Design review of an antibody Fv against bacterial ribonuclease P protein

The target is the protein component of bacterial ribonuclease P: MKGFRLEKRRILGGRNEFNEIFNHGRRVSSKHFLLLTQKAEESKFAFTVSRKIGGAVRRNFAKRRLREILRLNQERLPEKIHIILQAKPGFERTNFELLSEEFVVLLKKIKPIN

The starting Fv, with each chain numbered sequentially, is: VH: EVQLEQSGAELMKPGASVKISCKATGYTFTDSTMEWIKQRPGHSLEWIGEIFPDDGQTYYNEKVKGKVTFTADASSNTAYMQLSSLTSEDSAVYYCARGLVFRAYWGQGTTLTVSS VL: DIELTQSPATLSVTPGDSVSLSCRASQSVYRFLHWYQQKSHESPRLLIKYASMLLSGIPSRFSGSGSGTDFTLSINSVETEDFGVYFCQQDKSLPYTFGGGTKLDIK

Structure prediction before any mutation:
Amino acid sequence: MKGFRLEKRRILGGRNEFNEIFNHGRRVSSKHFLLLTQKAEESKFAFTVSRKIGGAVRRNFAKRRLREILRLNQERLPEKIHIILQAKPGFERTNFELLSEEFVVLLKKIKPIN
Amino acid sequence: EVQLEQSGAELMKPGASVKISCKATGYTFTDSTMEWIKQRPGHSLEWIGEIFPDDGQTYYNEKVKGKVTFTADASSNTAYMQLSSLTSEDSAVYYCARGLVFRAYWGQGTTLTVSS
Amino acid sequence: DIELTQSPATLSVTPGDSVSLSCRASQSVYRFLHWYQQKSHESPRLLIKYASMLLSGIPSRFSGSGSGTDFTLSINSVETEDFGVYFCQQDKSLPYTFGGGTKLDIK
């Protein structure tokens, strides 16, 4: 399924922004994802892949799938929030539909739907 | 193959309670939400709510607040929906369905008849 | 609650006709709109997810289009097995909701 593009302005830019969320953000995890969130004035996100997944080829594949899952679900995300999304070990070997379901379930845990 | 097998038809009197089961096979039960849907004769489908078997978290449609309770038993791969204080308005077919991305998988339905 | 309005309520056609079924949402559901078919005494069958993504095993004569508030399910050259009721459903916002349905009848 083709969805909306991830706009470049919605990507977390600085190392300071990343470290702030990584160190102080609210943590929610699932089998294959770690999600870190922090309230903000705008909506921005970043991706990271666990080094335990393996070498550059596997991590790049995982990163591409991670971006696609977020792109297809970006309108489900809460507003005014910074998000870091990490792929955990095993992600790269898991069926895309299973990962997509896991992600949507994870999002329900961080934002009550009104 | 993914299958959701629901308990059989129920004939109940007003004021009673009933518990409908949905046994899941063919996938890891705790990986997905289980949704419950009501369909009265000649009416559309109505989403009742969902349970996530992994941690027991539930969401209920406000319209069924106080009427319905969901539970899940991971050891038997079975989700349950209990309806209380039955009235004729509860007469319907009730479906379980694997949630969200996997909503292609539905149980066969359980017919509940509440007769005064 | 997001209300989904389906039209027409009933559509009578002859096999071989092409049809379009409408679903309109009371507020944007983006692409989080899905289509089901239900035959008498059966569970709903998912045909299309995310407005336009045809499920594996569903005939290619089915297609979906739209986003936001206006959605269409199209059946090119209706076959006898296609008669039944069609529902749209949104999962953008809780509570999830279904449309009232469109009954596709043989003329």
């Amino acid at each position: 399924m083709k969805g909306f593009r991830l706009e470049k302005r919605r990507i977390l830019g600085g190392r300071n922004e990343f470290n702030e969320i990584f160190n102080h953000g609210r943590r929610v995890s699932s089998k294959h994802f770690l999600l870190l969130t922090q309230k903000a004035e705008e909506s921005k996100f970043a991706f990271t892949v666990s080094r335990k997944i393996g070498g550059a080829v596997r991590r790049n594949f995982a990163k591409r799938r991670l971006r696609e899952i977020l792109r297809l679900n970006q309108e489900r995300l809460p507003e005014k929030i910074h998000i870091i999304l990490q792929a955990k070990p095993g992600f790269e070997r898991t069926n895309f539909e299973l990962l997509s379901e896991e992600f949507v379930v994870l999002l329900k845990k961080i934002k009550p739907i009104n | 193959e993914v299958q959701l097998e629901q308990s059989g038809a129920e004939l109940m009197k007003p004021g009673a309670s009933v518990k409908i089961s949905c046994k899941a096979t063919g996938y890891t039960f705790t990986d997905s939400t289980m949704e419950w849907i009501k369909q009265r004769p000649g009416h559309s489908l109505e989403w009742i709510g969902e349970i996530f078997p992994d941690d027991g978290q539930t969401y209920y449609n406000e319209k069924v607040k106080g009427k319905v309770t969901f539970t899940a038993d991971a050891s038997s791969n079975t989700a349950y929906m209990q309806l209380s204080s039955l009235t004729s308005e509860d007469s319907a077919v009730y479906y379980c369905a694997r949630g969200l991305v996997f909503r292609a998988y539905w149980g066969q339905g359980t017919t509940l008849t509440v007769s005064s | 609650d997001i209300e989904l309005t389906q039209s027409p309520a009933t559509l009578s056609v002859t096999p071989g006709d092409s049809v379009s079924l409408s679903c309109r949402a009371s507020q944007s559901v983006y692409r989080f709109l899905h289509w089901y078919q239900q035959k008498s005494h059966e569970s709903p069958r998912l045909l299309i997810k995310y407005a336009s993504m045809l499920l594996s095993g569903i005939p290619s004569r089915f297609s979906g289009s739209g986003s936001g508030t206006d959605f269409t399910l199209s059946i090119n050259s209706v076959e006898t097995e296609d008669f039944g009721v069609y529902f749209c459903q949104q999962d953008k916002s809780l509570p999830y909701t279904f449309g009232g349905g469109t009954k596709l009848d043989i003329k």

Every structure and every effect on binding described here is a computational prediction, not a measurement.

Round 1 mutates heavy-chain F to Y at position 102, which, according to the model, sharply decreases binding. In the starting design this CDR-H3 phenylalanine rests against target E97, L98 and E101. With tyrosine, the antibody cannot be placed reliably. The added hydroxyl may be awkward in this pose, but there are no contacts to confirm it. The starting design remains the current lead.

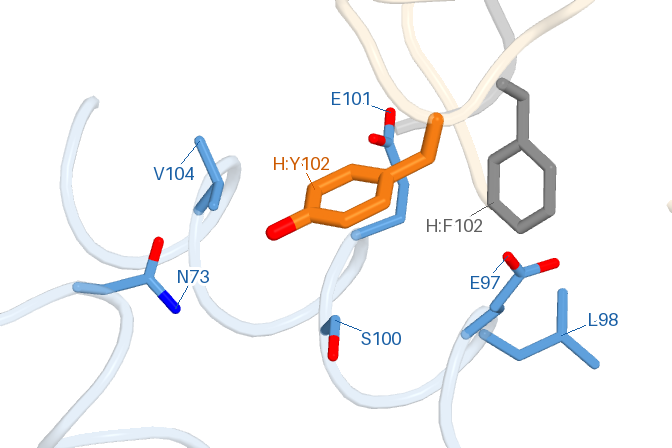
Heavy-chain F to Y at position 102 is laid onto the earlier pose, with the old side chain gray, the new one orange and target residues, including E97, L98 and E101, blue. The close-ups each come from a single predicted structure, whose polar contacts are dashed; the discussion ignores those that don't recur across predictions.

Round 2 modifies the binder through heavy-chain R to F at position 103, and predicted affinity rises. Neither side chain holds a lasting target contact, so the effect is probably indirect, perhaps through the shape of CDR-H3. The pose shifts, and target K108 gains a hydrogen bond from heavy-chain T33, a salt bridge from E35 and packing from F52. Heavy-chain L100 and V101 give up some contacts. This variant becomes the current lead.

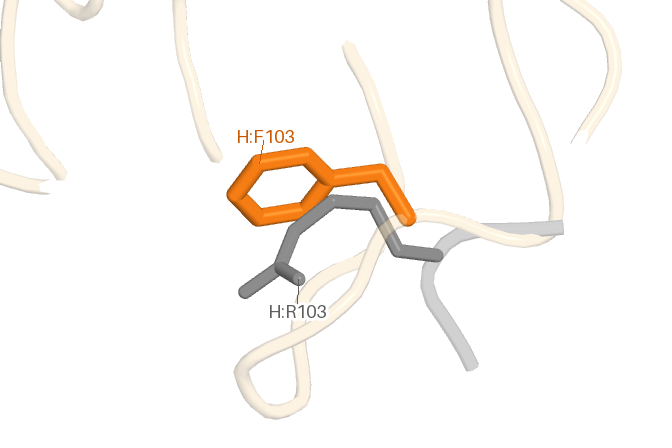
Heavy-chain R to F at position 103 is shown in the new pose, with no target residue near enough to draw.

Round 3 combines heavy-chain T to A at position 33, G to S at 99 and V to L at 101 with light-chain K to Q at 92. Relative to the current lead, the predicted interaction is much weaker. Heavy-chain T33 and V101 both contact target K108 in the lead, while the other two positions contribute little directly. Disturbing that site is a plausible cause, but the variant has no dependable pose and no mutation can be singled out.

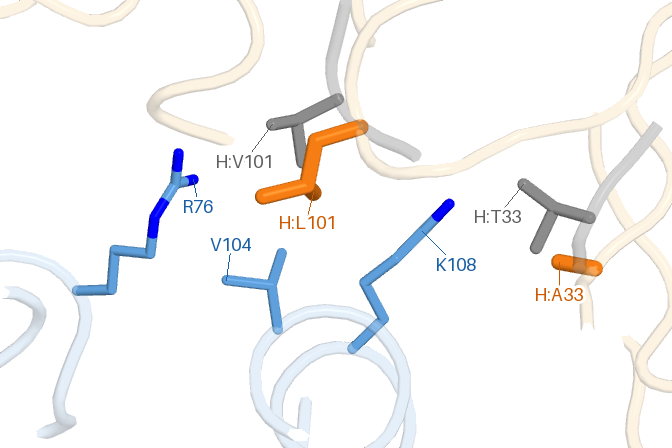
Heavy-chain V to L at position 101 and T to A at 33 appear with target R76, V104 and K108.

In round 4, the model indicates that heavy-chain D to Q at position 54 decreases binding. This CDR-H2 aspartate forms a salt bridge with target K109, whereas the neutral glutamine hydrogen-bonds to the backbone of target K31. The pose moves and sheds the K108 contacts gained in round 2. New hydrogen bonds from heavy-chain S32 and Y59 apparently do not compensate.

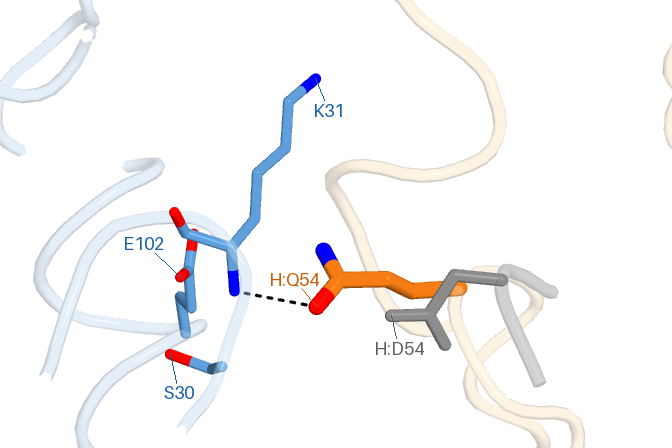
Heavy-chain D to Q at position 54 is shown in the new pose with target S30, K31 and E102.

Round 5 introduces heavy-chain E to Q at position 50, and computed affinity falls steeply. The CDR-H2 glutamate makes a salt bridge with target K108, which glutamine only grazes. Because the two side chains are nearly the same size, the likely cause is losing the charge with nothing to replace it.

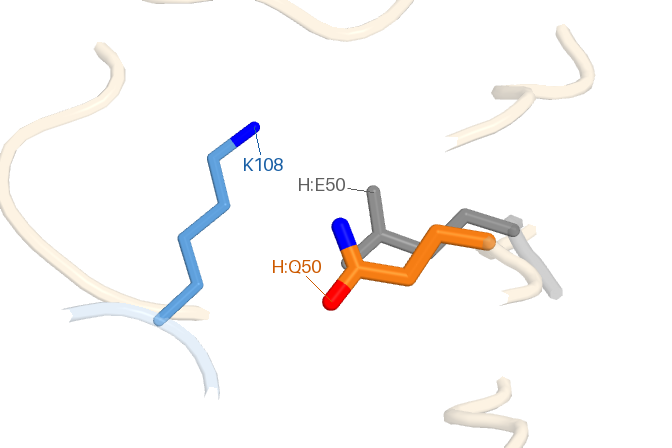
Heavy-chain E to Q at position 50 appears beside target K108.

Compared with the current lead, heavy-chain T to E at position 33 in round 6 makes the modelled interaction weaker. The CDR-H1 threonine's hydrogen bond to target K108 becomes a salt bridge with added packing, while heavy-chain V101 loses touch with that lysine. Heavy-chain E35 and E50 already pair with it, so another carboxylate may crowd the site and repel its neighbours.

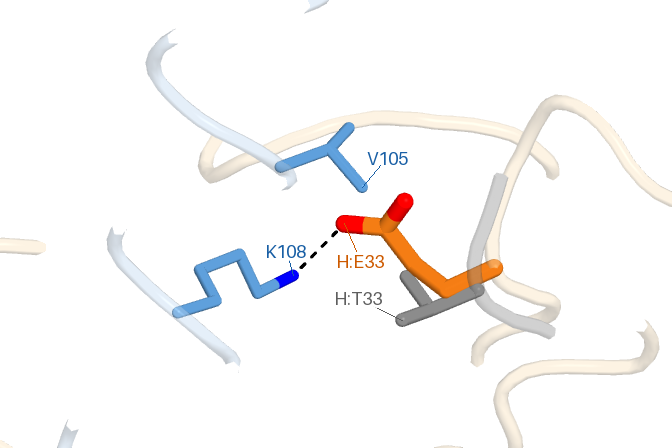
Heavy-chain T to E at position 33 is drawn with target V105 and K108.

Round 7 mutates heavy-chain L to H at position 100, which is predicted to decrease binding greatly. Both CDR-H3 residues lie against target E101 and hydrogen-bond to K108 through their own backbone, while heavy-chain V101 moves from target K108 to R76. These modest changes do not explain so large a loss, though a polar ring may be a poor match for nearby target V105.

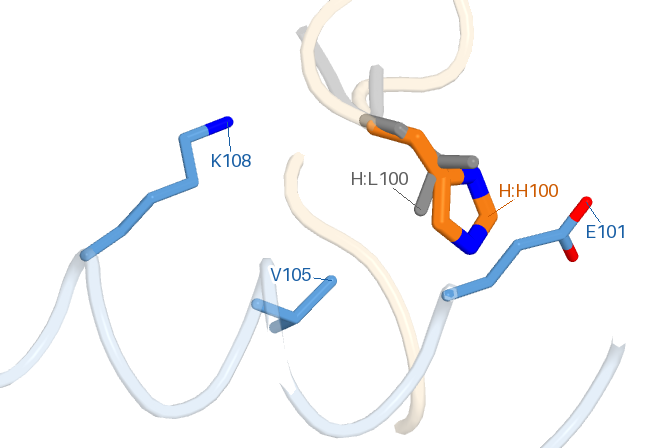
Heavy-chain L to H at position 100 appears with target E101, V105 and K108.

Round 8 alters the binder through heavy-chain Y to L at position 59 and L to A at 100, plus light-chain Y to H at 30 and D to E at 91, and expected affinity falls sharply. Light-chain E91 keeps the salt bridge to target R76, and H30 adds a hydrogen bond to target E75. Heavy-chain A100 meets target V105 instead of E101, and heavy-chain position 59 loses its faint contacts. Reduced bulk may matter, but the contacts identify no clear cause.

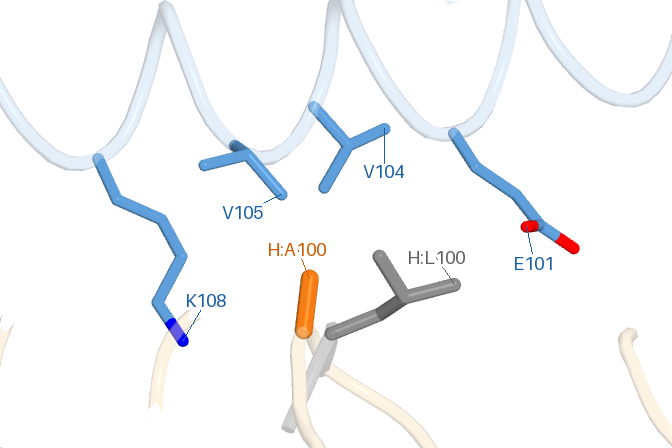
Heavy-chain L to A at position 100 is drawn with target E101, V104, V105 and K108.

In round 9, light-chain Y to N at position 96 makes the predicted interaction far weaker than the current lead's. This CDR-L3 tyrosine only brushes target K108, yet the variant has no reliable pose. Position 96 typically lies where the two antibody chains meet, so its ring may support the surface that receives the lysine.

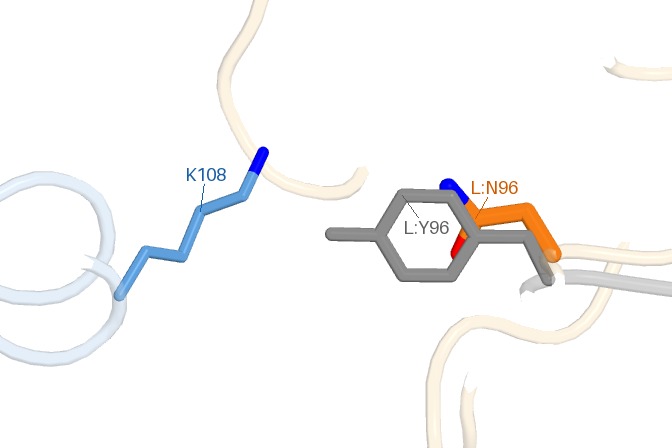
Light-chain Y to N at position 96 is shown beside target K108.

Round 10 brings heavy-chain D to N at position 55 and Y to M at 59 together with light-chain F to E at 32 and D to E at 91. According to the model, binding decreases greatly. In the lead, the two heavy-chain residues make only glancing contacts, light-chain F32 lies against target E75 and R76, and light-chain D91 pairs with R76. Replacing a ring with an acid beside E75 could be costly, but that is a guess, since the variant cannot be placed with confidence.

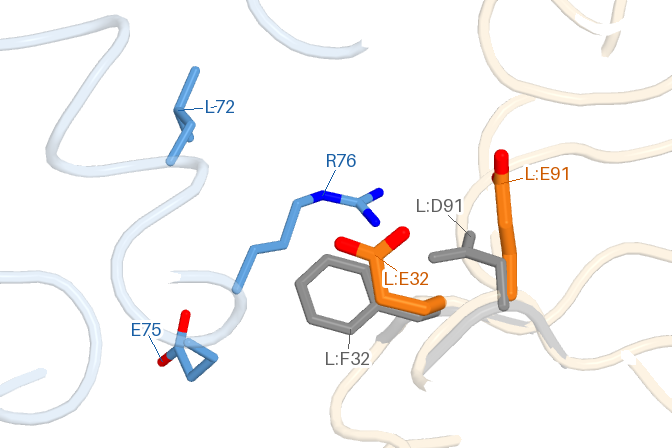
Light-chain F to E at position 32 and D to E at 91 are laid onto the earlier pose near target L72, E75 and R76.

With heavy-chain Y to W at position 59 in round 11, computed affinity falls. The CDR-H2 tyrosine skims target K108 and K111, while tryptophan presses against K108. The pose shifts, adding light-chain hydrogen bonds but breaking the contacts of heavy-chain T33, E35 and F52 with that lysine. As in round 4, the rearrangement seems to cost more than it returns.

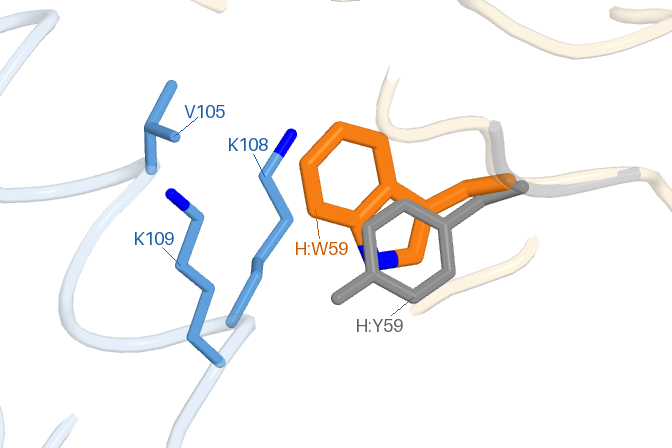
Heavy-chain Y to W at position 59 is shown in the new pose with target V105, K108 and K109.

Round 12 mutates heavy-chain E to D at position 35, E to W at 50, F to D at 52 and Y to Q at 59, leaving the predicted interaction about as strong as the current lead's. Heavy-chain D35 keeps the salt bridge to target K108, and W50 lies against target K108 and K109. Heavy-chain D52 takes over the K109 salt bridge from D54. E50 thus appears replaceable when packing and charge are supplied in other ways. The mutations are not carried forward.

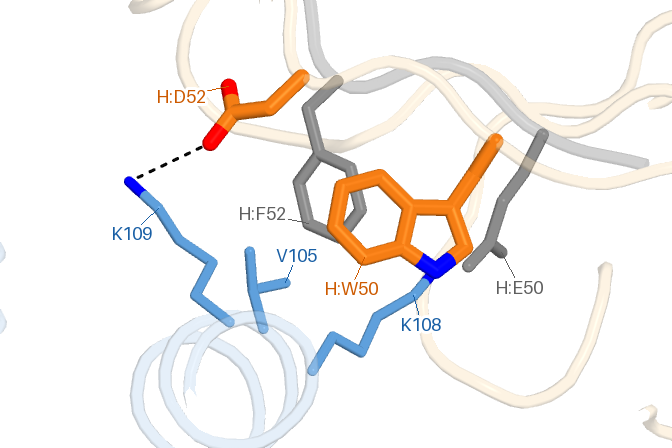
Heavy-chain F to D at position 52 and E to W at 50 appear with target V105, K108 and K109.

Round 13 combines heavy-chain F to I at position 52, Q to K at 57 and L to P at 100 with light-chain L to Y at 94, and the model predicts increased binding. In a shifted pose, heavy-chain P100 covers target E101, V104, V105 and K108, where leucine packs only against E101. Its compact nonpolar ring plausibly suits the valines on this helix. Heavy-chain I52 preserves packing against target K108 and K109.

Heavy-chain K57, replacing a marginal contact, hydrogen-bonds to the backbone of target K109 and K111 and reaches I113. Light-chain Y94 hydrogen-bonds to target K108 and rests on K111, where leucine makes no lasting contact. Heavy-chain Y59 and Y60 engage target N114, although K108 loses its bonds to heavy-chain T33 and E35. The credit belongs to the set, and all four mutations enter the current lead.

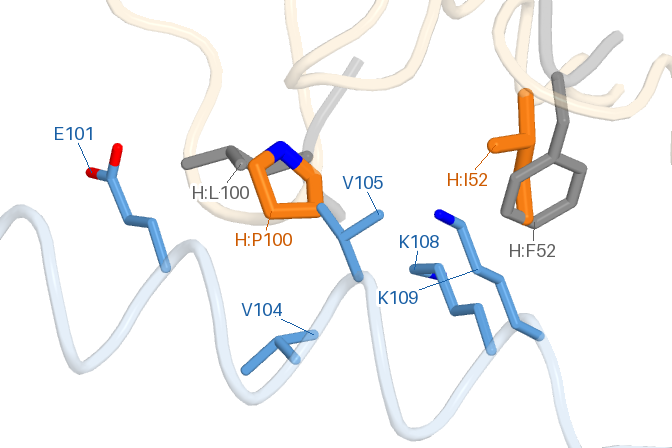
Heavy-chain L to P at position 100 and F to I at 52 are drawn with target E101, V104, V105, K108 and K109.

Round 14 modifies that lead through heavy-chain S to Y at position 32, and predicted affinity rises. The CDR-H1 serine grazes target V105, and tyrosine extends this light contact to L98 and E101. Across the interface, light-chain R31 trades packing on target K2 for packing and a backbone hydrogen bond at L72. The benefit may therefore be partly indirect. The mutation joins the current lead.

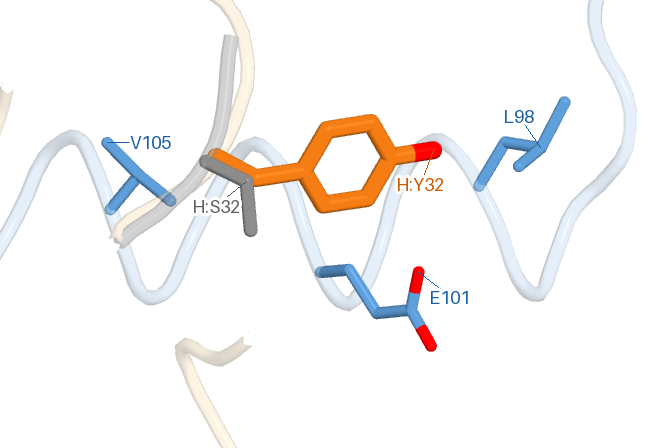
Heavy-chain S to Y at position 32 appears with target L98, E101 and V105.

Against the current lead, light-chain R to Y at position 31 in round 15 weakens the computed interaction. The CDR-L1 arginine lies against target M1 and L72 and hydrogen-bonds to the backbone of K2 and L72. Tyrosine adds target F4 and swaps the K2 bond for one to R71, while light-chain K92 leaves target E75. Arginine may suit the backbone carbonyls better, but the contacts alone do not explain the loss.

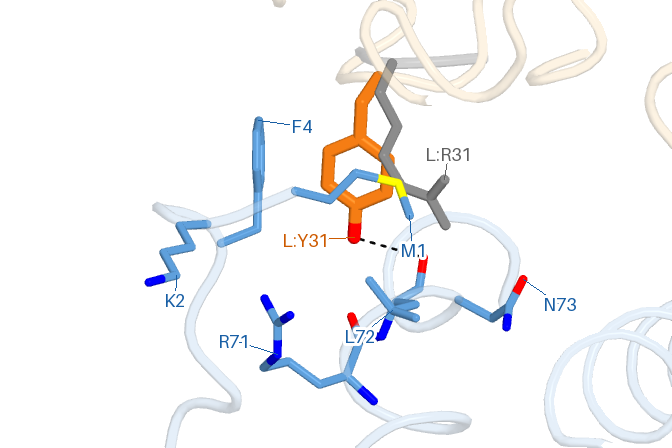
Light-chain R to Y at position 31 is shown with target M1, K2, F4, R71 and L72.

Round 16 mutates heavy-chain I to A at position 52 and F to Y at 102, with light-chain F to Y at 32 and M to F at 53. Modelled binding decreases. Heavy-chain Y102 adds a hydrogen bond to target E101, light-chain Y32 bonds to the backbone of target L72 and E75, and light-chain F53 stays on target M1. However, heavy-chain A52 gives up the packing against target K108 and K109, which may outweigh the new bonds, although its effect is not isolated.

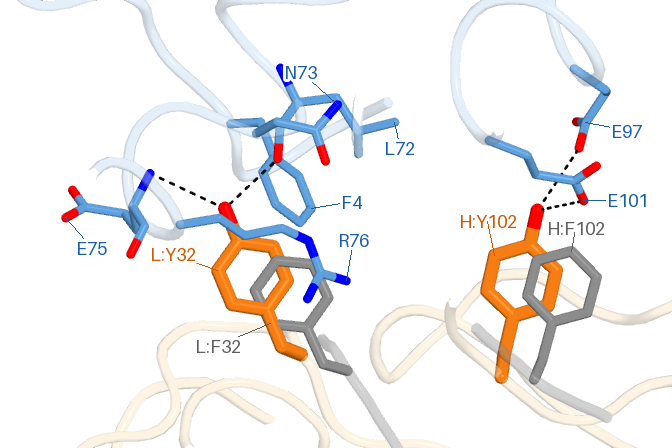
Light-chain F to Y at position 32 and heavy-chain F to Y at 102 appear with target residues including L72, E75, R76 and E101.

Round 17 introduces heavy-chain D to W at position 31, I to V at 52, V to M at 101 and F to H at 102, and expected affinity falls. Heavy-chain W31 reaches target K31, and M101 adds contact with target E101. The shorter heavy-chain V52 only skims target K108 and K109, and heavy-chain H102 loses the packing against E101. Either loss could contribute, but the mutations cannot be separated.

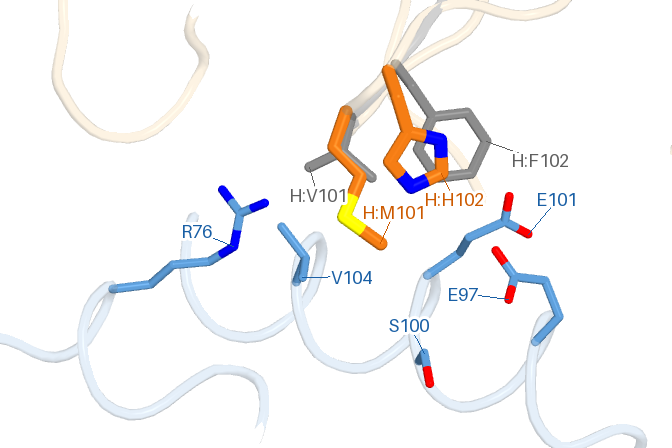
Heavy-chain V to M at position 101 and F to H at 102 are drawn with target residues including E97, E101 and V104.

The best design overall is the round 14 lead, predicted to bind far better than the start. It carries heavy-chain Y32, I52, K57, P100 and F103 and light-chain Y94, and its sequence is: VH: EVQLEQSGAELMKPGASVKISCKATGYTFTDYTMEWIKQRPGHSLEWIGEIIPDDGKTYYNEKVKGKVTFTADASSNTAYMQLSSLTSEDSAVYYCARGPVFFAYWGQGTTLTVSS VL: DIELTQSPATLSVTPGDSVSLSCRASQSVYRFLHWYQQKSHESPRLLIKYASMLLSGIPSRFSGSGSGTDFTLSINSVETEDFGVYFCQQDKSYPYTFGGGTKLDIK

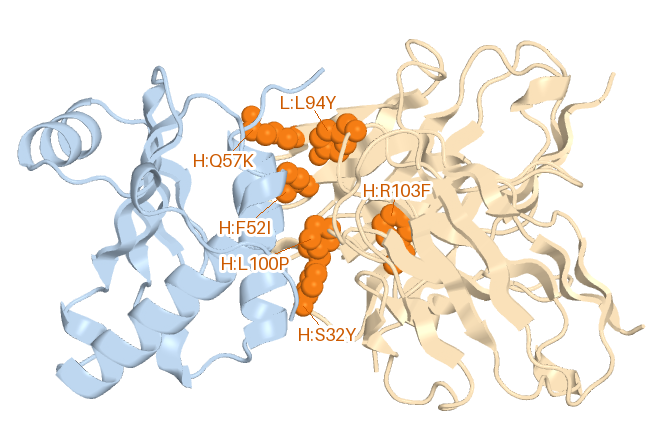
The whole final complex shows the target in pale blue and the binder in pale orange, with side chains that differ from the start as orange spheres.

The predictions favor a binder that surrounds target K108 and K109 with both charge and packing. Acids at heavy-chain 50 and 54 pair with the lysines, a substantial nonpolar residue at heavy-chain 52 lies against them, and tyrosines at light-chain 94 and 96 hydrogen-bond to K108. The helix face at target E101, V104 and V105 takes nonpolar heavy-chain residues, here P100, V101 and F102, with aromatics at heavy-chain 32 and 103 helping despite little direct contact. Around target E75 and R76, the favored design keeps rings at light-chain 30 and 32 and an acid at 91. At the edges, light-chain R31 bonds to the target backbone, light-chain K49 pairs with target E97, and heavy-chain K57 and Y59 reach the target's C-terminal tail.

The predictions argue against neutralizing heavy-chain E50 or D54 without compensation, adding an acid at heavy-chain 33, placing tryptophan at heavy-chain 59 or histidine at 100, and removing the ring at light-chain 96. Every variant that replaces heavy-chain F102 or shortens I52 also fares worse, though mostly alongside other mutations. An extra hydrogen bond or salt bridge is a poor guide by itself, because several variants gain one and still lose predicted affinity.